# Side-chain swaps in a minibinder for a YigZ family protein

This site on a YigZ family protein poses a problem of mixed chemistry. Where a helix meets a pair of strands, greasy side chains lie beside acidic and basic ones, and a binder has to cover the first kind without leaving the second short of polar partners. All structures and binding effects here come from computation, not experiment.

Target sequence: MTDTLTGLLRQETLIKHSRFIVQAGPVASAEAATAFVSAASQVGATHNCWAWRVGDALRSSDDGEPGGSAGRPILAAIDGAGLDRVAVVVTRWYGGVKLGVGGLVRAYGGCTASALRDAPRLPLRAMAELDIACGFDDLGRVHAALAAVAAEKASETFEATGVRLRVRLPADQACALKNQLRDATRDRVRCAAAAGPAQAWTGPTL

Starting 69-residue binder: SKREKNIIAFIKYFLAAGGTPSAKEFAEALIKRMSKEEARFYLKIVKDNPNRKKPEGKFLISLFERRIA

The predicted pose of the binder on its target:
């Protein structure tokens, strides 16, 4: 299980006369992450280095620091903290003392890890999608089962003989839902992991 | 018949809390294709249901009455 941040944070650190300001926050999408980076970056700073992760999507930037010395260490700190759906900008004002590439890696990674270590966080639950097919007689029982596990109905398609549903729920509850549907409907309900995009109803065939 | 059983089951679901946009669209298409005699049969079932005065019931009654007219 990974977590995300509950809010924005800001932490300043001084390393060999360079000021490092860490700004981090939750981002729900790559678009939100890009906007966060733009808003948090400071004009006039020597470097605005950053990284973000949203699921499988990730990006980082050294912003003129030596390759691999800033963005990747920041990303590693995000991942090492067990965080997802976060963006981090580390702004540096050069203080006249060179840190060297190894020093930069430690500075960017270290200040990010320090800022994230005690930050308030919220667990992210892995989600699953299921396709459910049932007759009209069973649809009430299906909805009751979905409500019991707080499943969200992503789509419904009415056909001549019944309904097709796509639902979204925490992955750790998928097995329990399948068992409840089987028991409540005497195994009349078909339930399978979603294979592709939901399809809308195109009309009755009665 | 199987068709009759399915339509009755749909009506019962719809009247109980089934007035989503996709359910309404299906109901409109389904009833439009019925004969007037078939529509009269199902209209009687809706009118005998305790939920006939709810918005879902009024919706179905209106559709059936238009089909029969």
């Amino acid at each position: 299980m990974t977590d995300t941040l509950t809010g924005l944070l800001r932490q300043e650190t001084l390393i060999k006369h360079s000021r490092f300001i860490v700004q981090a926050g939750p981002v729900a999408s790559a678009e939100a992450a890009t906007a966060f980076v733009s808003a948090a970056s400071q004009v006039g700073a020597t470097h605005n280095c950053w990284a973000w992760r949203v699921g499988d999507a990730l990006r980082s930037s050294d912003d003129g620091e030596p390759g691999g010395s800033a963005g990747r260490p920041i990303l590693a700190a995000i991942d090492g903290a067990g965080l997802d759906r976060v963006a981090v900008v580390v702004t540096r004002w050069y203080g006249g003392v060179k840190l060297g590439v190894g020093g930069l890696v430690r500075a960017y990674g270290g200040c990010t890890a320090s800022a994230l270590r005690d930050a308030p966080r919220l667990p992210l639950r892995a989600m699953a999608e299921l396709d459910i097919a049932c007759g009209f007689d069973d649809l009430g029982r299906v909805h009751a089962a979905l409500a019991a596990v707080a499943a969200e109905k992503a789509s419904e398609t009415f056909e001549a003989t019944g309904v097709r549903l796509r639902v979204r729920l925490p992955a750790d509850q998928a097995c329990a839902l399948k068992n409840q549907l089987r028991d409540a409907t005497r195994d009349r309900v078909r339930c399978a992991a979603a294979a592709g995009p939901a399809q809308a109803w195109t009309g009755p065939t009665l | 018949s199987k068709r009759e059983k399915n339509i009755i089951a749909f009506i019962k679901y719809f009247l109980a809390a089934g007035g989503t946009p996709s359910a309404k669209e299906f109901a409109e298409a389904l009833i439009k294709r019925m004969s007037k005699e078939e529509a009269r049969f199902y209209l009687k079932i809706v009118k005998d249901n305790p939920n006939r005065k709810k918005p879902e019931g009024k919706f179905l009654i209106s559709l059936f009455e238009r089909r029969i007219a």

At the start, the binder's first two helices lie against target F136, L139, F158 and L206, while binder T20 and S22 hydrogen-bond to target E156. Every swap is in the binder, and each mutant is built on, and compared with, the best design so far.

## A17D + T20S + K47R + R52Y

T20, in the loop after helix 1, is the only one of these four with a steady contact, its hydrogen bond to target E156. Where the swaps are made together, this binder's predicted affinity climbs, and all four are carried forward. S20 keeps the bond and the others still make no steady contact, so the contacts neither explain the gain nor single out a swap.

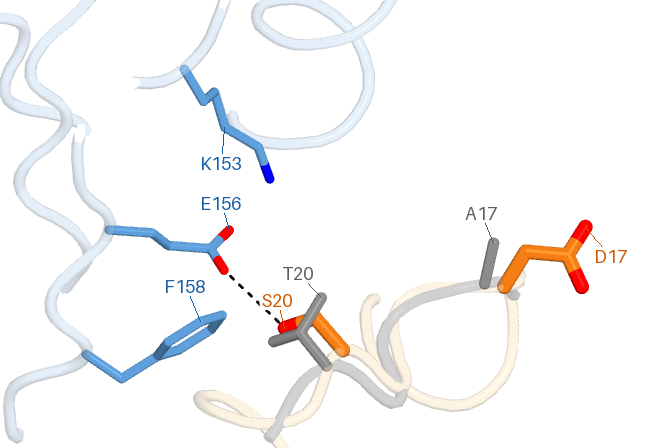
T20S and A17D near target K153, E156 and F158, with old side chains gray, new ones orange and target residues blue. These views use one predicted model apiece and draw its polar contacts as dashes; the discussion ignores those that don't recur across predictions.

## F10I

F10, on helix 1, rests against target F136 and F158. The model's verdict on F10I: a better binder, so the swap is kept. I10 touches the same rings. Binder Y13 trades a hydrogen bond to target H143 for bonds to K153 and E156, while binder S22 loses its bond to E156 and its packing on F158. The smaller side chain probably lets helix 1 settle differently.

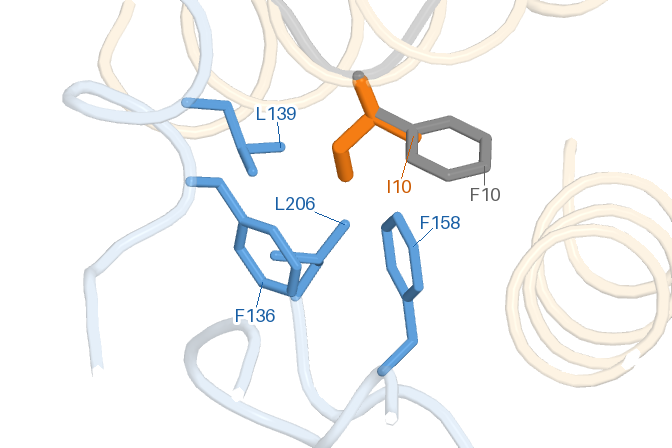
F10I with target F136, L139 and F158, the old binder overlaid on the new pose.

## S20R

S20 hydrogen-bonds to target E156. When introduced into this binder, S20R severely impairs predicted binding, and no reliable pose emerges. Arginine could pair with glutamate in principle, but it is probably too long to replace this short-range bond.

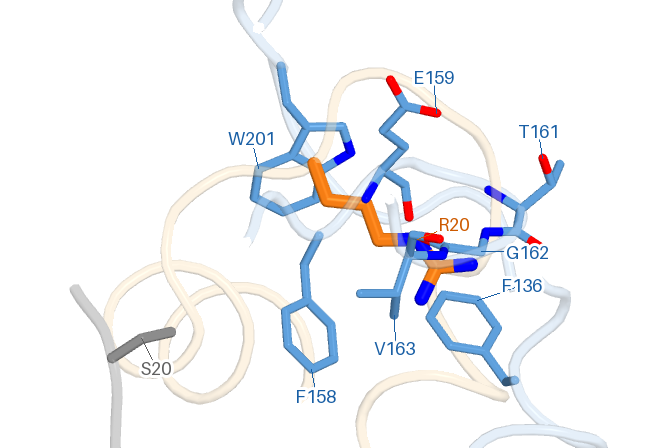
S20R overlaid on the earlier pose, near target F136, F158 and E159.

## Y13K

Y13, on helix 1, contacts target L139, H143 and F158 and hydrogen-bonds to K153 and E156. Where Y13K is made, modelled affinity plunges, and the binder cannot be placed with confidence. Lysine lacks the ring's broad surface and may be repelled by target K153.

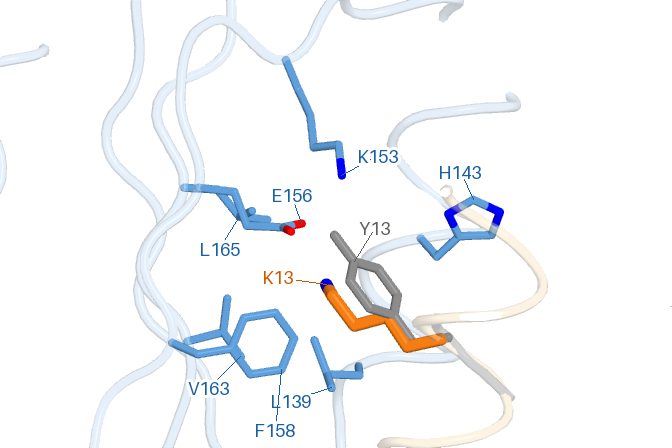
Y13K overlaid on the earlier pose, among target L139, H143, K153 and E156.

## Y13F

This swap keeps the ring of Y13 and removes the hydroxyl that bonds to target K153 and E156. In the prediction, Y13F makes a far worse binder, with no dependable pose. The ring alone appears insufficient, perhaps because it covers charged groups without offering them a partner.

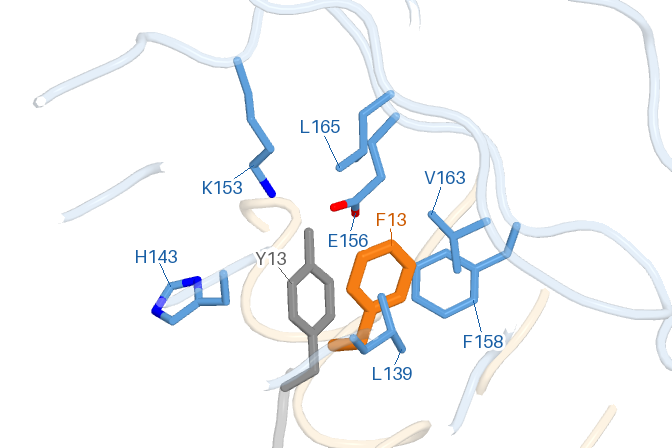
Y13F overlaid on the earlier pose, among target H143, K153, E156 and F158.

## I10R

I10 sits against target F136 and F158. Introducing I10R is predicted to damage binding badly, leaving the pose unresolved. The likely cost is burying a long, charged side chain in a hydrophobic patch.

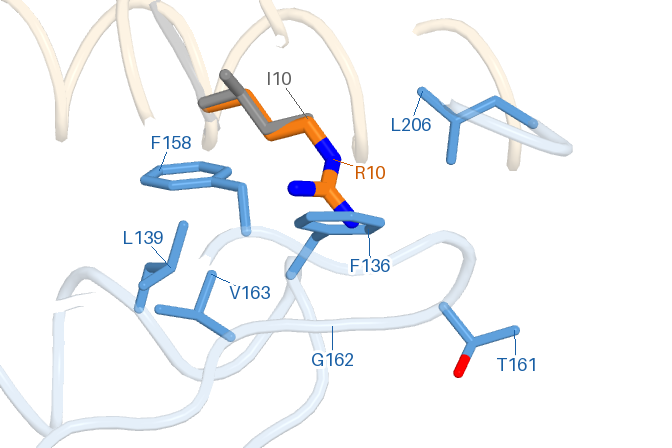
I10R overlaid on the earlier pose, near target F136, L139 and F158.

## S20A

S20 reaches target E156 through its hydroxyl, which alanine lacks. Where S20A is made, computed affinity falls steeply and no convincing complex forms. Since both threonine and serine make the bond, a hydroxyl on a short side chain seems to be what matters.

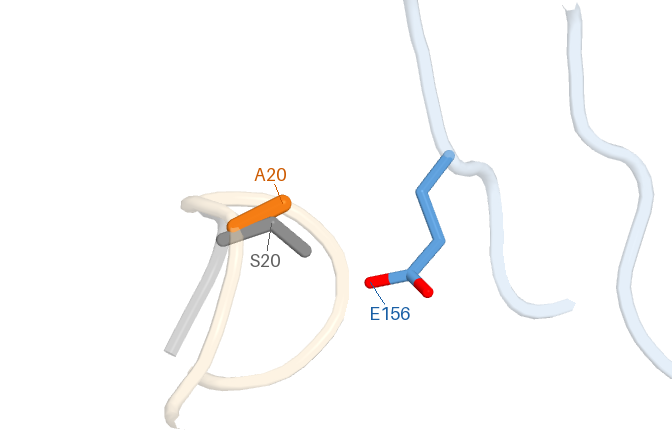
S20A beside target E156.

## L30W

L30, on helix 2, leans on L206, the target's last residue. L30W: a worse binder, by prediction. W30 holds no steady contact, suggesting that the bulky ring cannot sit where leucine does.

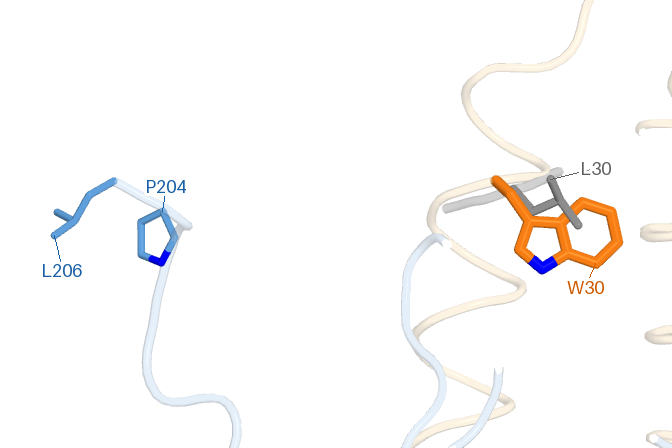
L30W near target P204 and L206.

## A23W

A23, on helix 2, lies against target F158. When introduced, A23W greatly weakens modelled binding, and the binder finds no trustworthy position. There is probably too little room over F158 for tryptophan.

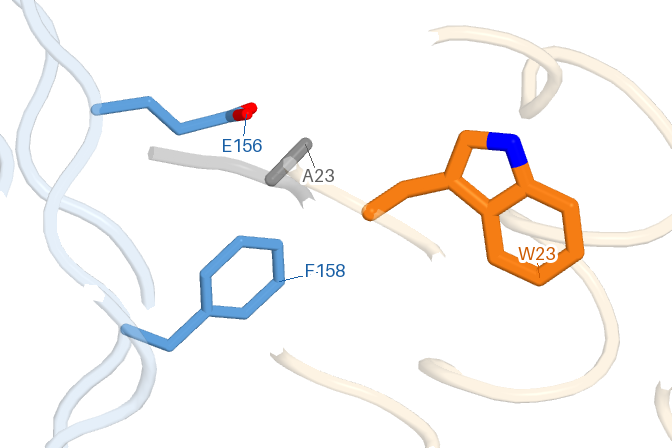
A23W near target E156 and F158.

## D17S

In the best design so far, D17 on helix 1 now touches target H143 and forms a salt bridge with K153, but also lies close to the like charge of E156. Where D17S is made, predicted affinity rises, and the swap is carried forward. S17 only grazes H143 and K153. Relief from the repulsion may outweigh the lost salt bridge.

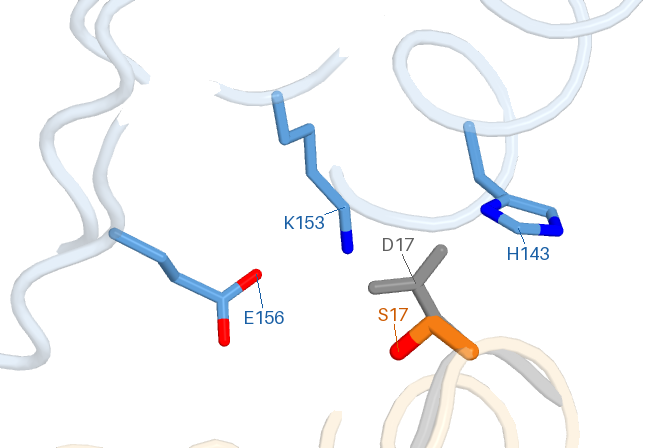
D17S near target H143, K153 and E156.

## R47K

R47, on helix 3, has no steady contact with the target. R47K: essentially no change in computed binding, so R47 stays. Lysine makes no lasting contact either, which fits a position away from the interface and suggests that K47R added little to the first mutant.

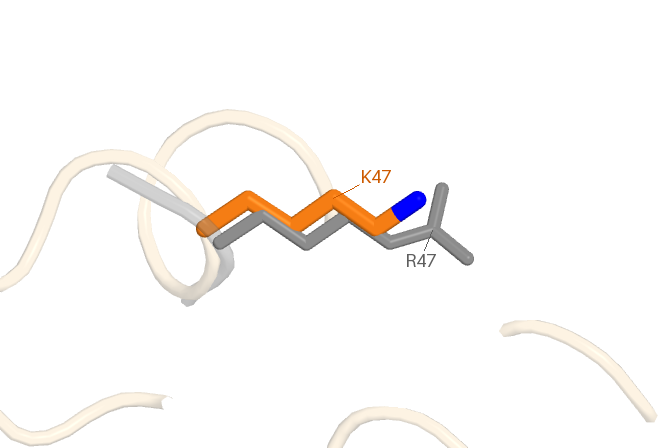
R47K, with no target residue near enough to draw.

## N6K

N6, on helix 1, nestles against target F136 and L206. When introduced, N6K sharply impairs predicted binding, and no credible pose remains. A long, charged side chain probably fits poorly between these nonpolar neighbours, even with target D137 nearby.

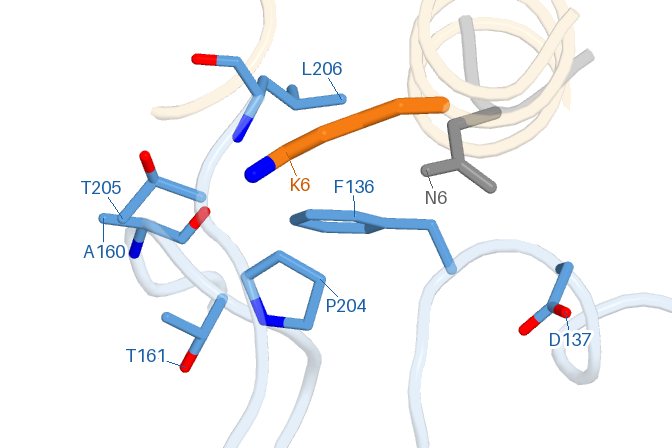
N6K overlaid on the earlier pose, near target F136, D137 and L206.

## I10F

This swap restores the starting residue where I10 meets target F136 and F158. With I10F, modelled affinity drops a long way. F10 touches both rings, but the pose shifts. Binder Y13 gives up target K153 and E156 for a bond to H143, binder S22 regains its bond to E156, and binder N6 leaves L206. This largely reverses the effects of F10I, supporting the idea that size here governs how helix 1 sits.

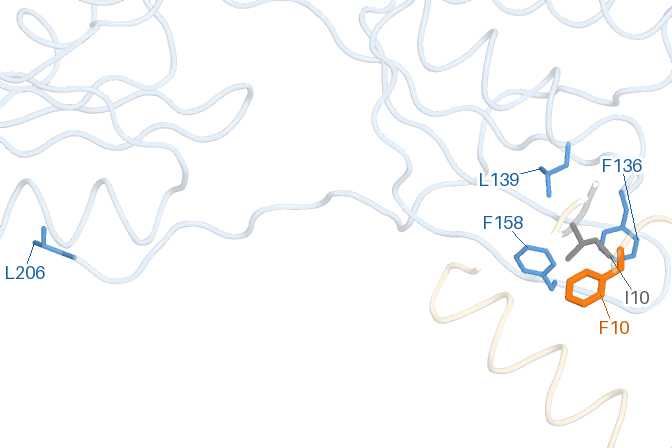
I10F with target F136, L139, F158 and L206.

## N6M + I10V + S20D + A23I

N6 contacts target F136 and L206, I10 contacts F136 and F158, S20 bonds to E156, and A23 touches F158. The four swaps together: a far worse binder in the model, lacking a reliable pose. Aspartate beside target E156 is a plausible cause, as is crowding by I23, but neither is isolated.

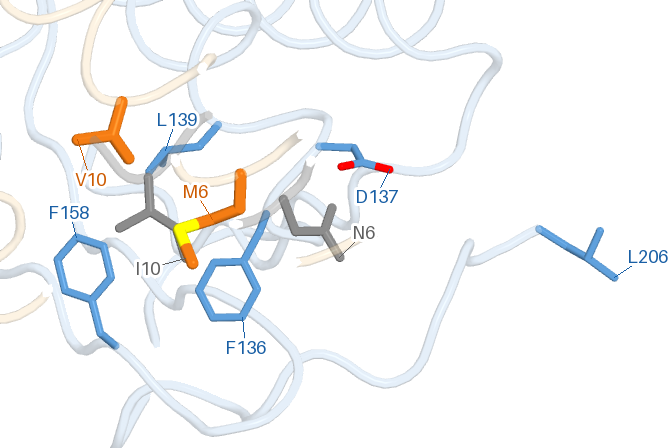
N6M and I10V near target F136, F158 and L206.

## I10F + S17L + K24L + R33Q

I10 lies on target F136 and F158, S17 brushes H143 and K153, and K24 and R33 on helix 2 have no steady partners. When introduced together, these swaps are predicted to impair binding severely. F10 keeps both contacts, L17 just skims target G140, and L24 and Q33 stay free. The pose shifts: binder S22 gains contacts with target E156 and F158, but binder N6 loses F136 and L206, and binder Y13 loses its bond to K153. I10F could account for this, given its effect alone.

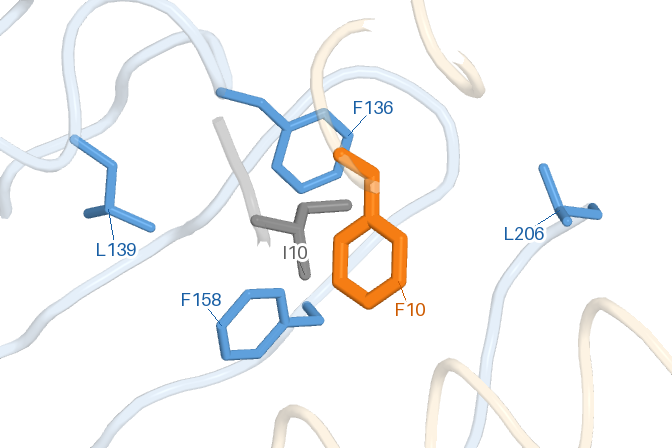
I10F in this combined mutant, with target F136, F158 and L206.

## N6H

N6 touches target F136 and L206. Where N6H is made, computed affinity slips. H6 keeps both contacts and adds a hydrogen bond to target D137, while binder F26 loses touch with target E159. The larger side chain may disturb nearby packing by more than the new bond repays.

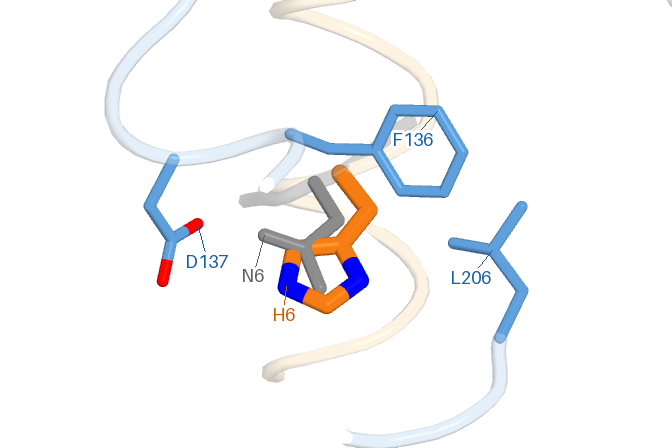
N6H with target F136, D137 and L206.

## K2I + R3H + S22T + L30V

On helix 1, K2 has no steady contact and R3 grazes target L206. On helix 2, S22 now rests on target T157 and hydrogen-bonds to the backbone of F158, and L30 meets L206. The combined prediction: a much worse binder, with an uncertain pose. Threonine might crowd the strand and valine might fall short of L206, but the effects cannot be separated.

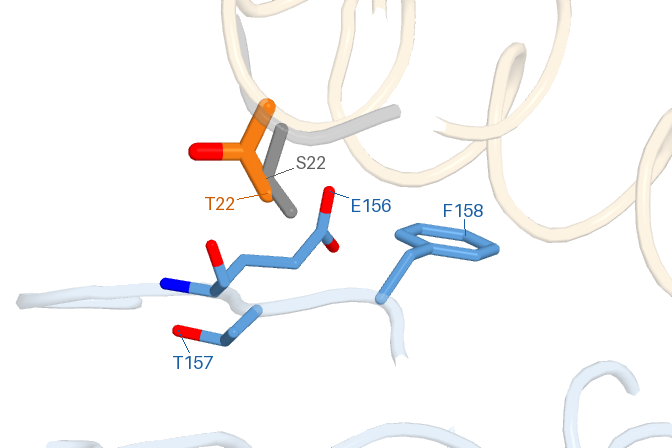
S22T overlaid on the earlier pose, beside target E156, T157 and F158.

## What this target wants

The best design overall is the D17S mutant. It differs from the start by F10I + A17S + T20S + K47R + R52Y and is predicted to bind far better, with a confidently modelled interface.

Final sequence: SKREKNIIAIIKYFLASGGSPSAKEFAEALIKRMSKEEARFYLKIVRDNPNYKKPEGKFLISLFERRIA

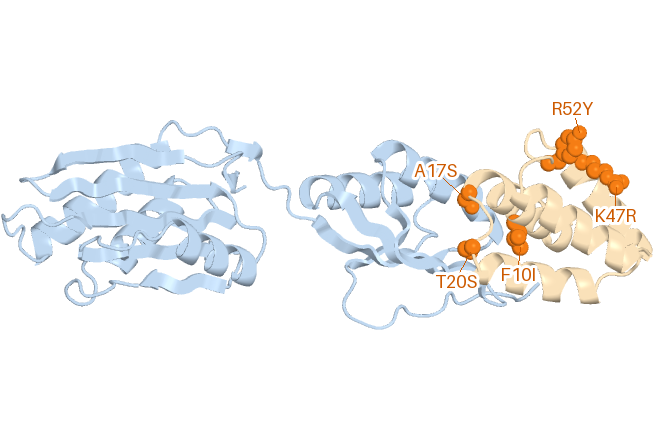
The final complex, with the target pale blue, the binder pale orange and side chains that differ from the start as orange spheres.

The predictions favor closely fitted side chains over target F136, F158 and L206. That means isoleucine rather than phenylalanine or arginine at binder position 10, asparagine rather than histidine or lysine at 6, and alanine at 23 and leucine at 30 rather than tryptophan. Binder F26, never swapped, spans all three target residues.

Along the polar edge, they favor hydroxyls. Binder Y13 offers a ring to target L139, H143 and F158 and a hydroxyl to K153 and E156. Binder S20 also bonds to E156, and S22 to the backbone of F158. At binder position 17, neutral serine is preferred to aspartate.

The changes to avoid, by these predictions, are removing the hydroxyl at 13 or 20, adding bulk or charge over the hydrophobic patch, and placing an acid close to target E156. An extra hydrogen bond or salt bridge is no guarantee of better predicted binding.